# Side-chain changes in a minibinder for a Mycoplasma single-strand binding protein

The target, a single-strand binding family protein from the Mycoplasma mycoides group: MNVVNIIGWIENDCQVIDISPDKRKKLLCFTIVFPKDNNNFSDEDLAISDQFNHIKIKFWTENSNEEMLLVDQTIVAVNGWIQTSLQSINPMEYAIEIYANKISYLS

The starting design, a 73-residue minibinder: NLLKKERRETMKRIKALIAEINDYLSKNVNKFFSNDGPAKKRVSKRVVGILSEIMALYRLYRLLERLIAEAEQ

Computed backbone of the complex, before any changes:
Amino acid sequence: MNVVNIIGWIENDCQVIDISPDKRKKLLCFTIVFPKDNNNFSDEDLAISDQFNHIKIKFWTENSNEEMLLVDQTIVAVNGWIQTSLQSINPMEYAIEIYANKISYLS
Amino acid sequence: NLLKKERRETMKRIKALIAEINDYLSKNVNKFFSNDGPAKKRVSKRVVGILSEIMALYRLYRLLERLIAEAEQ
Repeated sequence: MNVVNIIGWIENDCQVIDISPDKRKKLLCFTIVFPKDNNNFSDEDLAISDQFNHIKIKFWTENSNEEMLLVDQTIVAVNGWIQTSLQSINPMEYAIEIYANKISYLS
Repeated sequence: NLLKKERRETMKRIKALIAEINDYLSKNVNKFFSNDGPAKKRVSKRVVGILSEIMALYRLYRLLERLIAEAEQ
């Protein structure tokens, strides 16, 4: 089973990074920000980024105006799945990609 | 230093809201995905309310970090 559910906000505006060969779909890329589910918070002056996850989401959409909905500060729920890709060979490293299956706009 | 005090208070409030939303979701995740329209809508509104406050404080914290860095140069 390969399912991801994330509720968070979009940081910066999304980008169109690809178009399908038949030009019916666009590949959108955006960053979702959501709190870490880790309760081990120090009282020290930590960078704010240590309290939040920042993850790229890729989404194939047939909606011609979808990128205008995926703007900075929009709160969304993402249902999607994980895919890995080879990032380097020496040493062997894999990047994690998250593809959205459905985006719910909550704000 | 007043800016550093404000930064600490902002982080304290962020951590409290993170604990609140994580606790709320742990108790209400089934309603978020339910077929009960009114319950789903109520849970979603609560989640959005808390996340919106966290997002505002996140932006304030980043501003305070910048102001502190500039004051220390």

The site centres on target strands bearing Ile7, Trp9, Pro35, Phe52, Ile75 and Ala77, with Ile48 on a helix and Leu106 in a loop. The binder lays two helices against this largely hydrophobic surface. Both the structures and the verdicts on whether a change strengthens, weakens or preserves binding are computed rather than measured. Each trial alters the current lead, the best design so far.

## Trial 1

Is the Ile54→Lys/Tyr58→Met variant predicted to bind worse than the starting design?

Yes, far worse, and it is dropped. Both original helix 2 residues rest against target Trp9 and Phe52, and the tyrosine also touches target Ile48 and hydrogen-bonds to Glu11 and His54. The variant cannot be placed reliably. Burying a charged lysine is a plausible cause, though the changes are not separated.

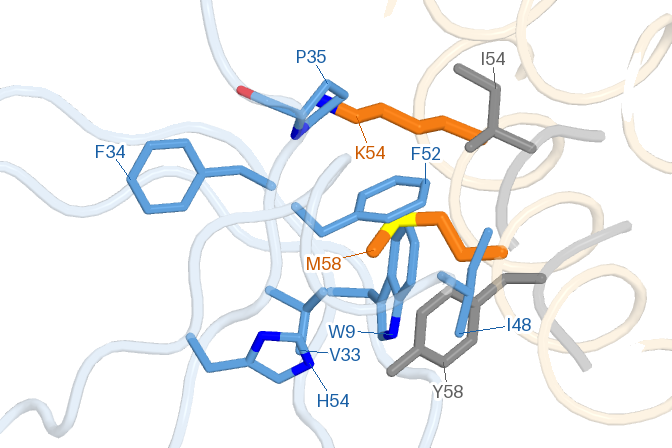
Ile54→Lys/Tyr58→Met laid onto the earlier pose, with old side chains gray, new ones orange, and target residues including Trp9, Ile48 and Phe52 blue. Throughout, dashed lines are the polar contacts of just the one model drawn; the text follows the consensus of the predictions, so the two can differ.

## Trial 2

Could you say whether Tyr61→Phe is likely to hurt the interaction?

Predicted binding stays about the same, so the tyrosine remains. Either ring on helix 2 lies against target Ile48, suggesting that the hydroxyl adds little.

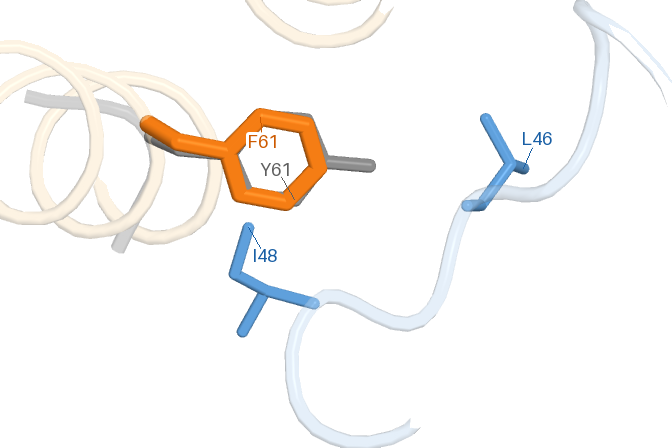
Tyr61→Phe beside target Leu46 and Ile48.

## Trial 3

Does Lys15→Gln hurt predicted binding?

No, it is essentially unchanged, and the current lead stands. On helix 1, the lysine leans on target Phe41, whereas glutamine only grazes target Phe41 and Gln51. Binder Leu51 also loses target Trp9. Neither lost contact appears essential.

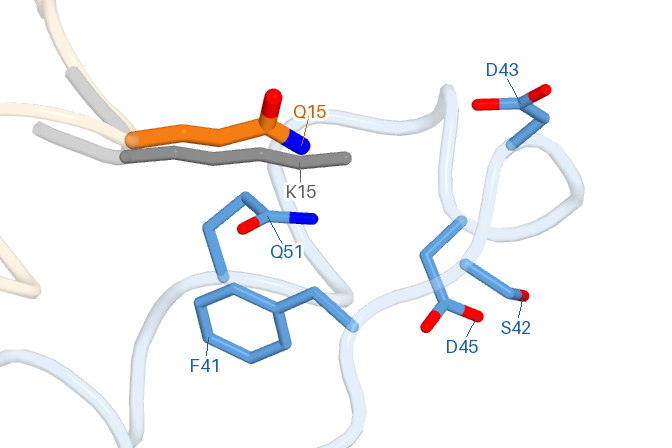
Lys15→Gln near target Phe41, Asp45 and Gln51.

## Trial 4

Is Val48→Ala/Glu65→Gln expected to bind worse than the current lead?

No, they are comparable, and neither helix 2 change is kept. Binder Val48 spans target Ile75 and Leu106, while the shorter alanine reaches only the latter. Either residue at 65 just brushes target Ile48. Elsewhere, binder Val47 gains target Ile7, perhaps offsetting losses that include binder Tyr58's hydrogen bond to target Glu11.

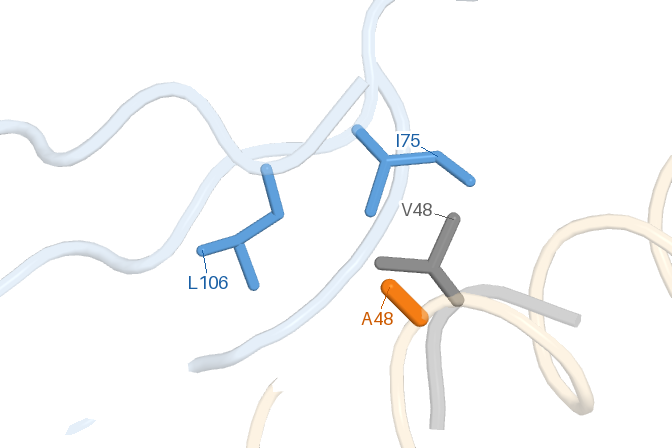
Val48→Ala beside target Ile75 and Leu106.

## Trial 5

Is Phe32→Leu likely to hurt the interaction with the target?

No, it is predicted to help, and this variant becomes the current lead. Phenylalanine at this helix 1 position meets target Ile7, while leucine reaches Leu106 too. Neighbouring binder Phe33 gains target Ala77, Val78 and Asn79.

The smaller, branched side chain may let this part of the helix settle more closely against the strands. That apparently outweighs losing binder Leu51's contacts with target Trp9 and Pro35, and binder Tyr58's hydrogen bond to target Glu11.

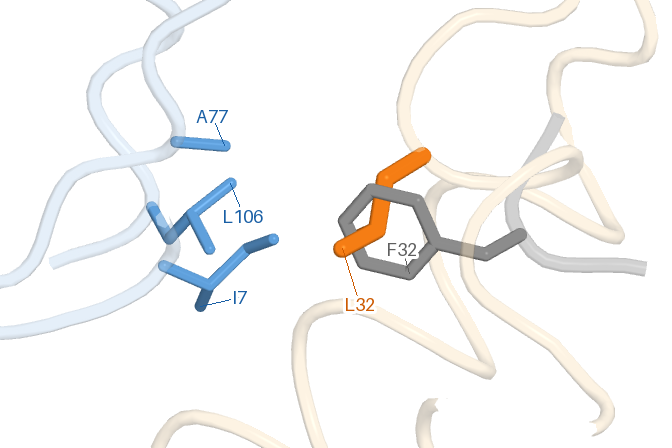
Phe32→Leu among target Ile7, Ala77 and Leu106.

## Trial 6

With binder Leu32 in place, does Tyr61→Phe hurt modelled binding?

No, it is essentially unchanged, so tyrosine stays. The tyrosine now hydrogen-bonds to the backbone of target Leu46. Phenylalanine cannot, but it still covers target Ile48, and a new salt bridge between binder Arg7 and target Asp45 may compensate.

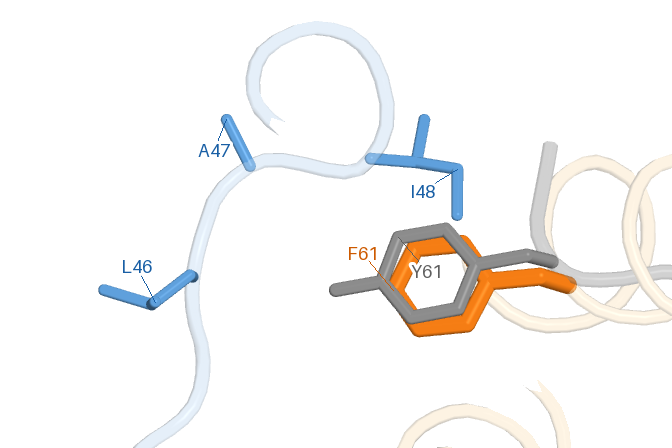
Tyr61→Phe beside target Leu46, Ala47 and Ile48.

## Trial 7

Is the Glu65→Val variant predicted to bind worse than the current lead?

No, they are comparable, and glutamate is retained. It only skims target Leu46, Ala47 and Ile48, and valine makes no lasting contact, as suits a peripheral position. Binder Ile14 also loses target Phe52 without evident cost.

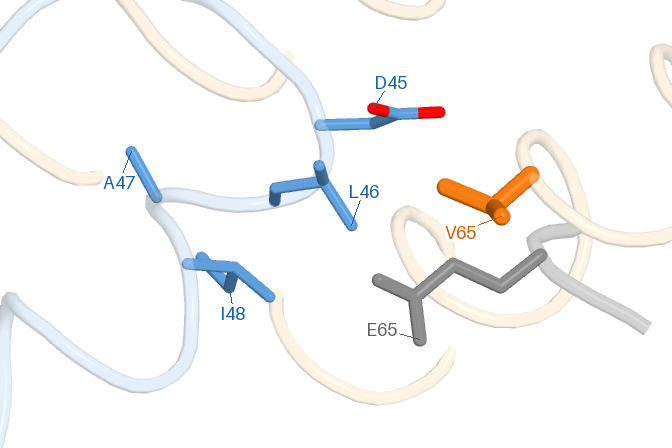
Glu65→Val near target Asp45, Leu46, Ala47 and Ile48.

## Trial 8

Could you say whether Tyr58→Ile/Arg59→Lys is likely to hurt the interaction?

It is predicted to help, and both changes enter the current lead. Isoleucine touches the same target residues as tyrosine: Trp9, Ile48 and Phe52. Lysine, like arginine, scarcely reaches target Gln73. The contacts therefore do not explain the gain. With the tyrosine's hydrogen bonds already absent, a compact hydrocarbon may fit better, but this trial isolates neither change.

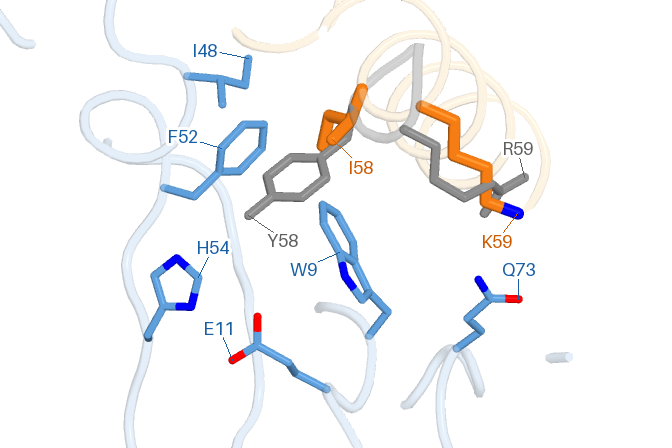
Tyr58→Ile/Arg59→Lys with target residues including Trp9, Ile48, Phe52 and Gln73.

## Trial 9

Does Ile54→Val hurt computed binding?

No, it holds about level, and isoleucine stays. Valine is one carbon smaller but still branched and hydrophobic, which seems enough to keep contact with target Trp9 and Phe52. Nearby, binder Leu51 loses target Gly8.

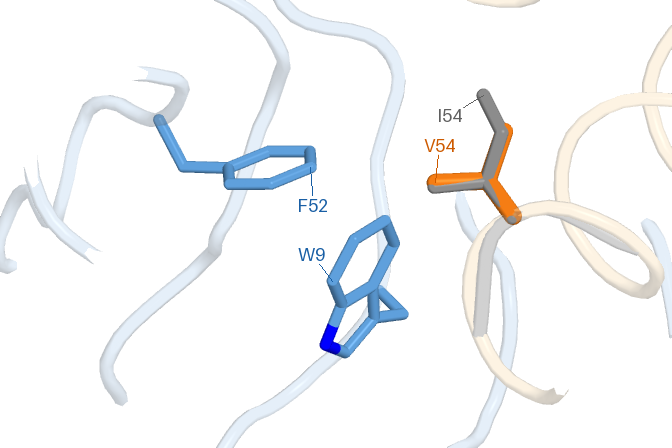
Ile54→Val beside target Trp9 and Phe52.

## Trial 10

Is Ser44→Ala/Lys59→Arg expected to bind worse than the current lead?

No, they are comparable, and the pair is set aside. Before and after, these helix 2 positions only graze target Leu106 and Gln73, respectively. Binder Leu32 loses target Ala77. Since arginine returns without apparent cost, binder Ile58 is the likelier source of the gain in trial 8.

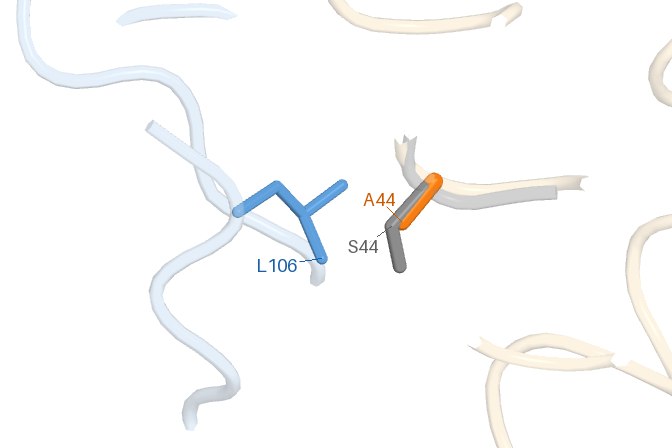
Ser44→Ala beside target Leu106.

## Trial 11

Is Leu51→Gly likely to hurt the interaction?

Yes, predicted binding weakens, so leucine stays. From helix 2 it nestles against target Gly8 and Ile75, whereas glycine hardly reaches the latter. Removing the side chain probably leaves a gap, and glycine may also loosen the helix. A new contact between binder Arg62 and target Ile48 does not make up the difference.

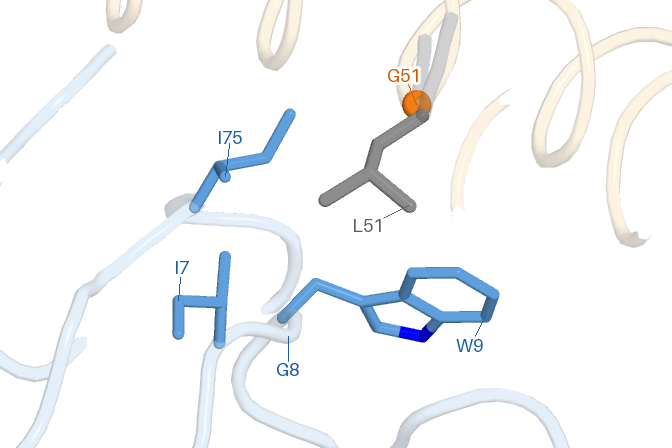
Leu51→Gly with target Ile7, Gly8, Trp9 and Ile75.

## Trial 12

Does Leu51→Glu/Ile54→Ala hurt predicted binding?

Yes, severely, and both changes are discarded. Glutamate keeps contact with target Ile75 but loses Gly8, while alanine gives up target Trp9 and Phe52. A charge against a nonpolar surface and lost packing against the aromatic rings could each contribute, but their shares are unknown.

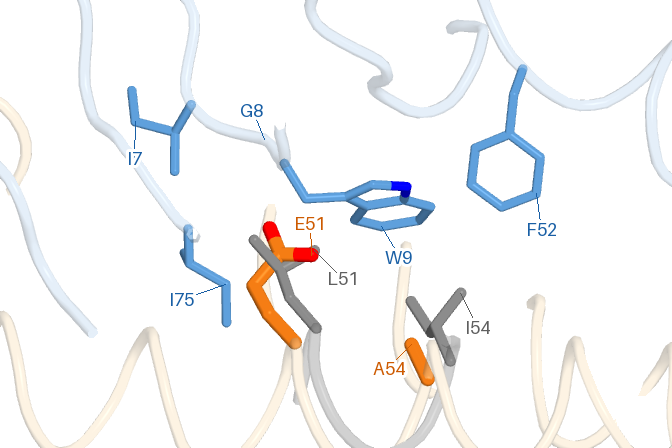
Leu51→Glu/Ile54→Ala with target Ile7, Gly8, Trp9, Phe52 and Ile75.

## Trial 13

Is Met11→Leu/Leu25→Val predicted to bind worse than the current lead?

No, they are comparable, and neither helix 1 change is adopted. Methionine lies against target Ile48 and Gln51, which its replacement only brushes. Valine at 25 preserves the contact with target Ile7. Gains elsewhere, including a hydrogen bond from binder Lys40 to target Ser104, may balance the looser packing.

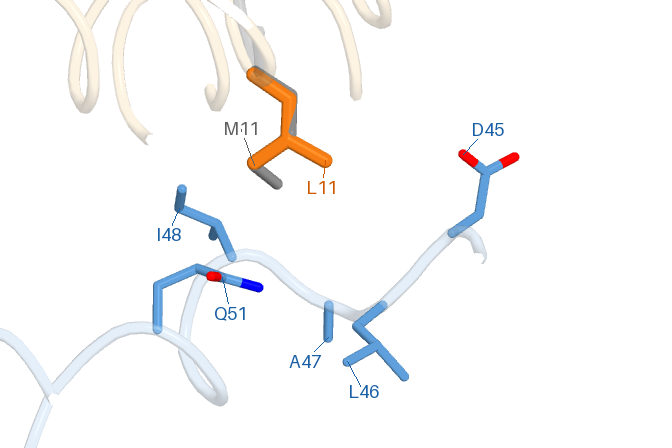
Met11→Leu near target Leu46, Ile48 and Gln51.

## Trial 14

Could you say whether Ser44→Ile is likely to hurt the interaction?

It is predicted to hurt, so serine remains. Isoleucine presses against target Leu106, which serine hardly reaches, and binder Leu51 regains target Trp9 and Pro35. However, binder Leu32 loses target Ala77 and Leu106, and binder Leu25 loses target Ile7. The added bulk seems to displace more valuable packing by helix 1.

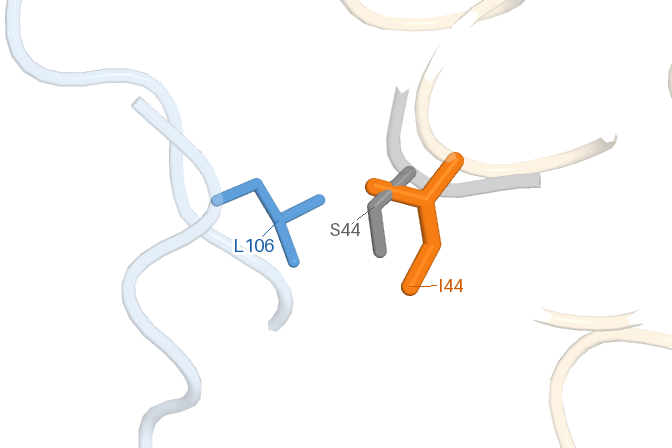
Ser44→Ile beside target Leu106.

## Trial 15

Does Leu25→Val/Leu32→Asp hurt modelled binding?

Yes, greatly, and the current lead stands. Both leucines meet target Ile7, and the one at 32 also meets target Ala77 and Leu106. Neither replacement holds a stable contact, and binder Phe33 trades target Asn5, Ala77 and Val78 for Ile7. Because valine at 25 is tolerated in trial 13, the likelier cause is aspartate, whose charge is costly to bury on a hydrophobic patch.

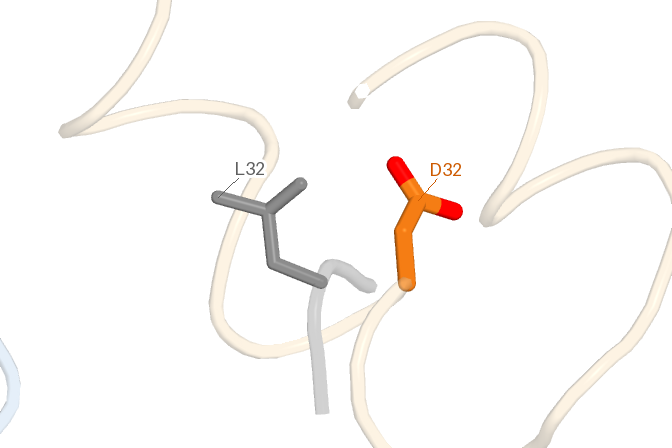
Leu32→Asp with the old binder laid onto the new pose and no target residue close enough to draw.

## Trial 16

Is Met11→Leu/Tyr61→Trp expected to bind worse than the current lead?

No, they are comparable, and neither change is kept. Leucine retains target Gln51 and swaps Ile48 for Leu46. Tryptophan gives up the hydrogen bond to the backbone of target Leu46 but covers Ala47 as well as Ile48. This edge of the site seems to accept various aromatic rings.

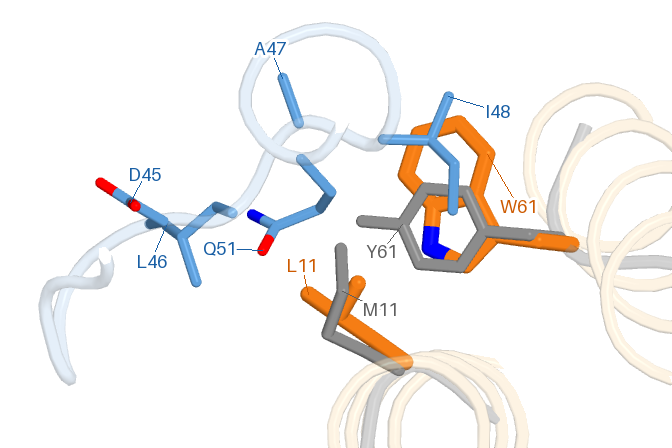
Met11→Leu/Tyr61→Trp near target Leu46, Ala47, Ile48 and Gln51.

## Trial 17

Is Arg7→Lys/Lys15→Ser likely to hurt the interaction?

No, predicted binding stays about the same, and the current lead is retained. Neither residue at binder position 7 engages the target consistently. At 15, lysine skims target Phe41 and Gln51, and serine only the latter, so these helix 1 positions appear to have little to lose.

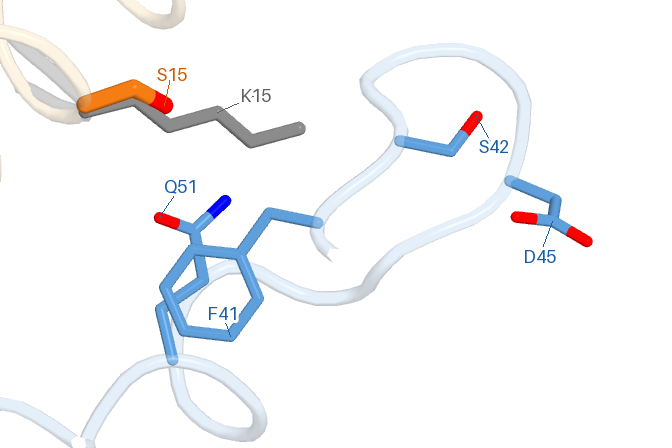
Lys15→Ser near target Phe41, Ser42, Asp45 and Gln51.

## What this target wants from a binder

The best design overall comes from trial 8 and carries Phe32→Leu/Tyr58→Ile/Arg59→Lys. It is predicted to bind far better than the start, and its interface is modelled with confidence.

Its sequence: NLLKKERRETMKRIKALIAEINDYLSKNVNKLFSNDGPAKKRVSKRVVGILSEIMALIKLYRLLERLIAEAEQ

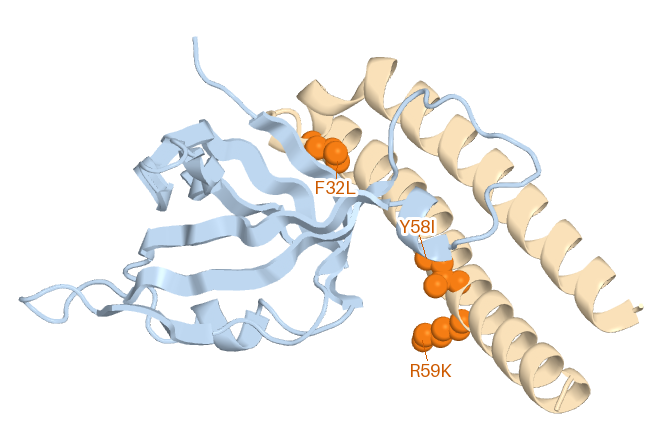
The final complex, with the target pale blue, the binder pale orange and side chains that differ from the start as orange spheres.

The predictions favor well-fitted hydrophobic side chains on both helices. On helix 1, binder Leu32 covers target Ile7, Ala77 and Leu106, supported by binder Leu25 and Phe33. On helix 2, binder Leu51 fills the space by target Gly8 and Ile75. Target Trp9 and Phe52 suit branched aliphatic partners: isoleucine or valine at binder position 54, and probably isoleucine at 58. Binder Ile18 and Met55 add packing, and binder Asn22 hydrogen-bonds to the backbone of target Lys36, though these three, like binder Phe33, are never varied.

Binder position 61 accepts each aromatic tried, and positions 7, 11, 15, 48, 59 and 65 appear tolerant. The predictions argue against removing the side chain at 51 or putting isoleucine's bulk at 44, where serine or alanine serves. They also suggest avoiding charge at 32, 51 and 54, although each charge is tested only alongside a second change.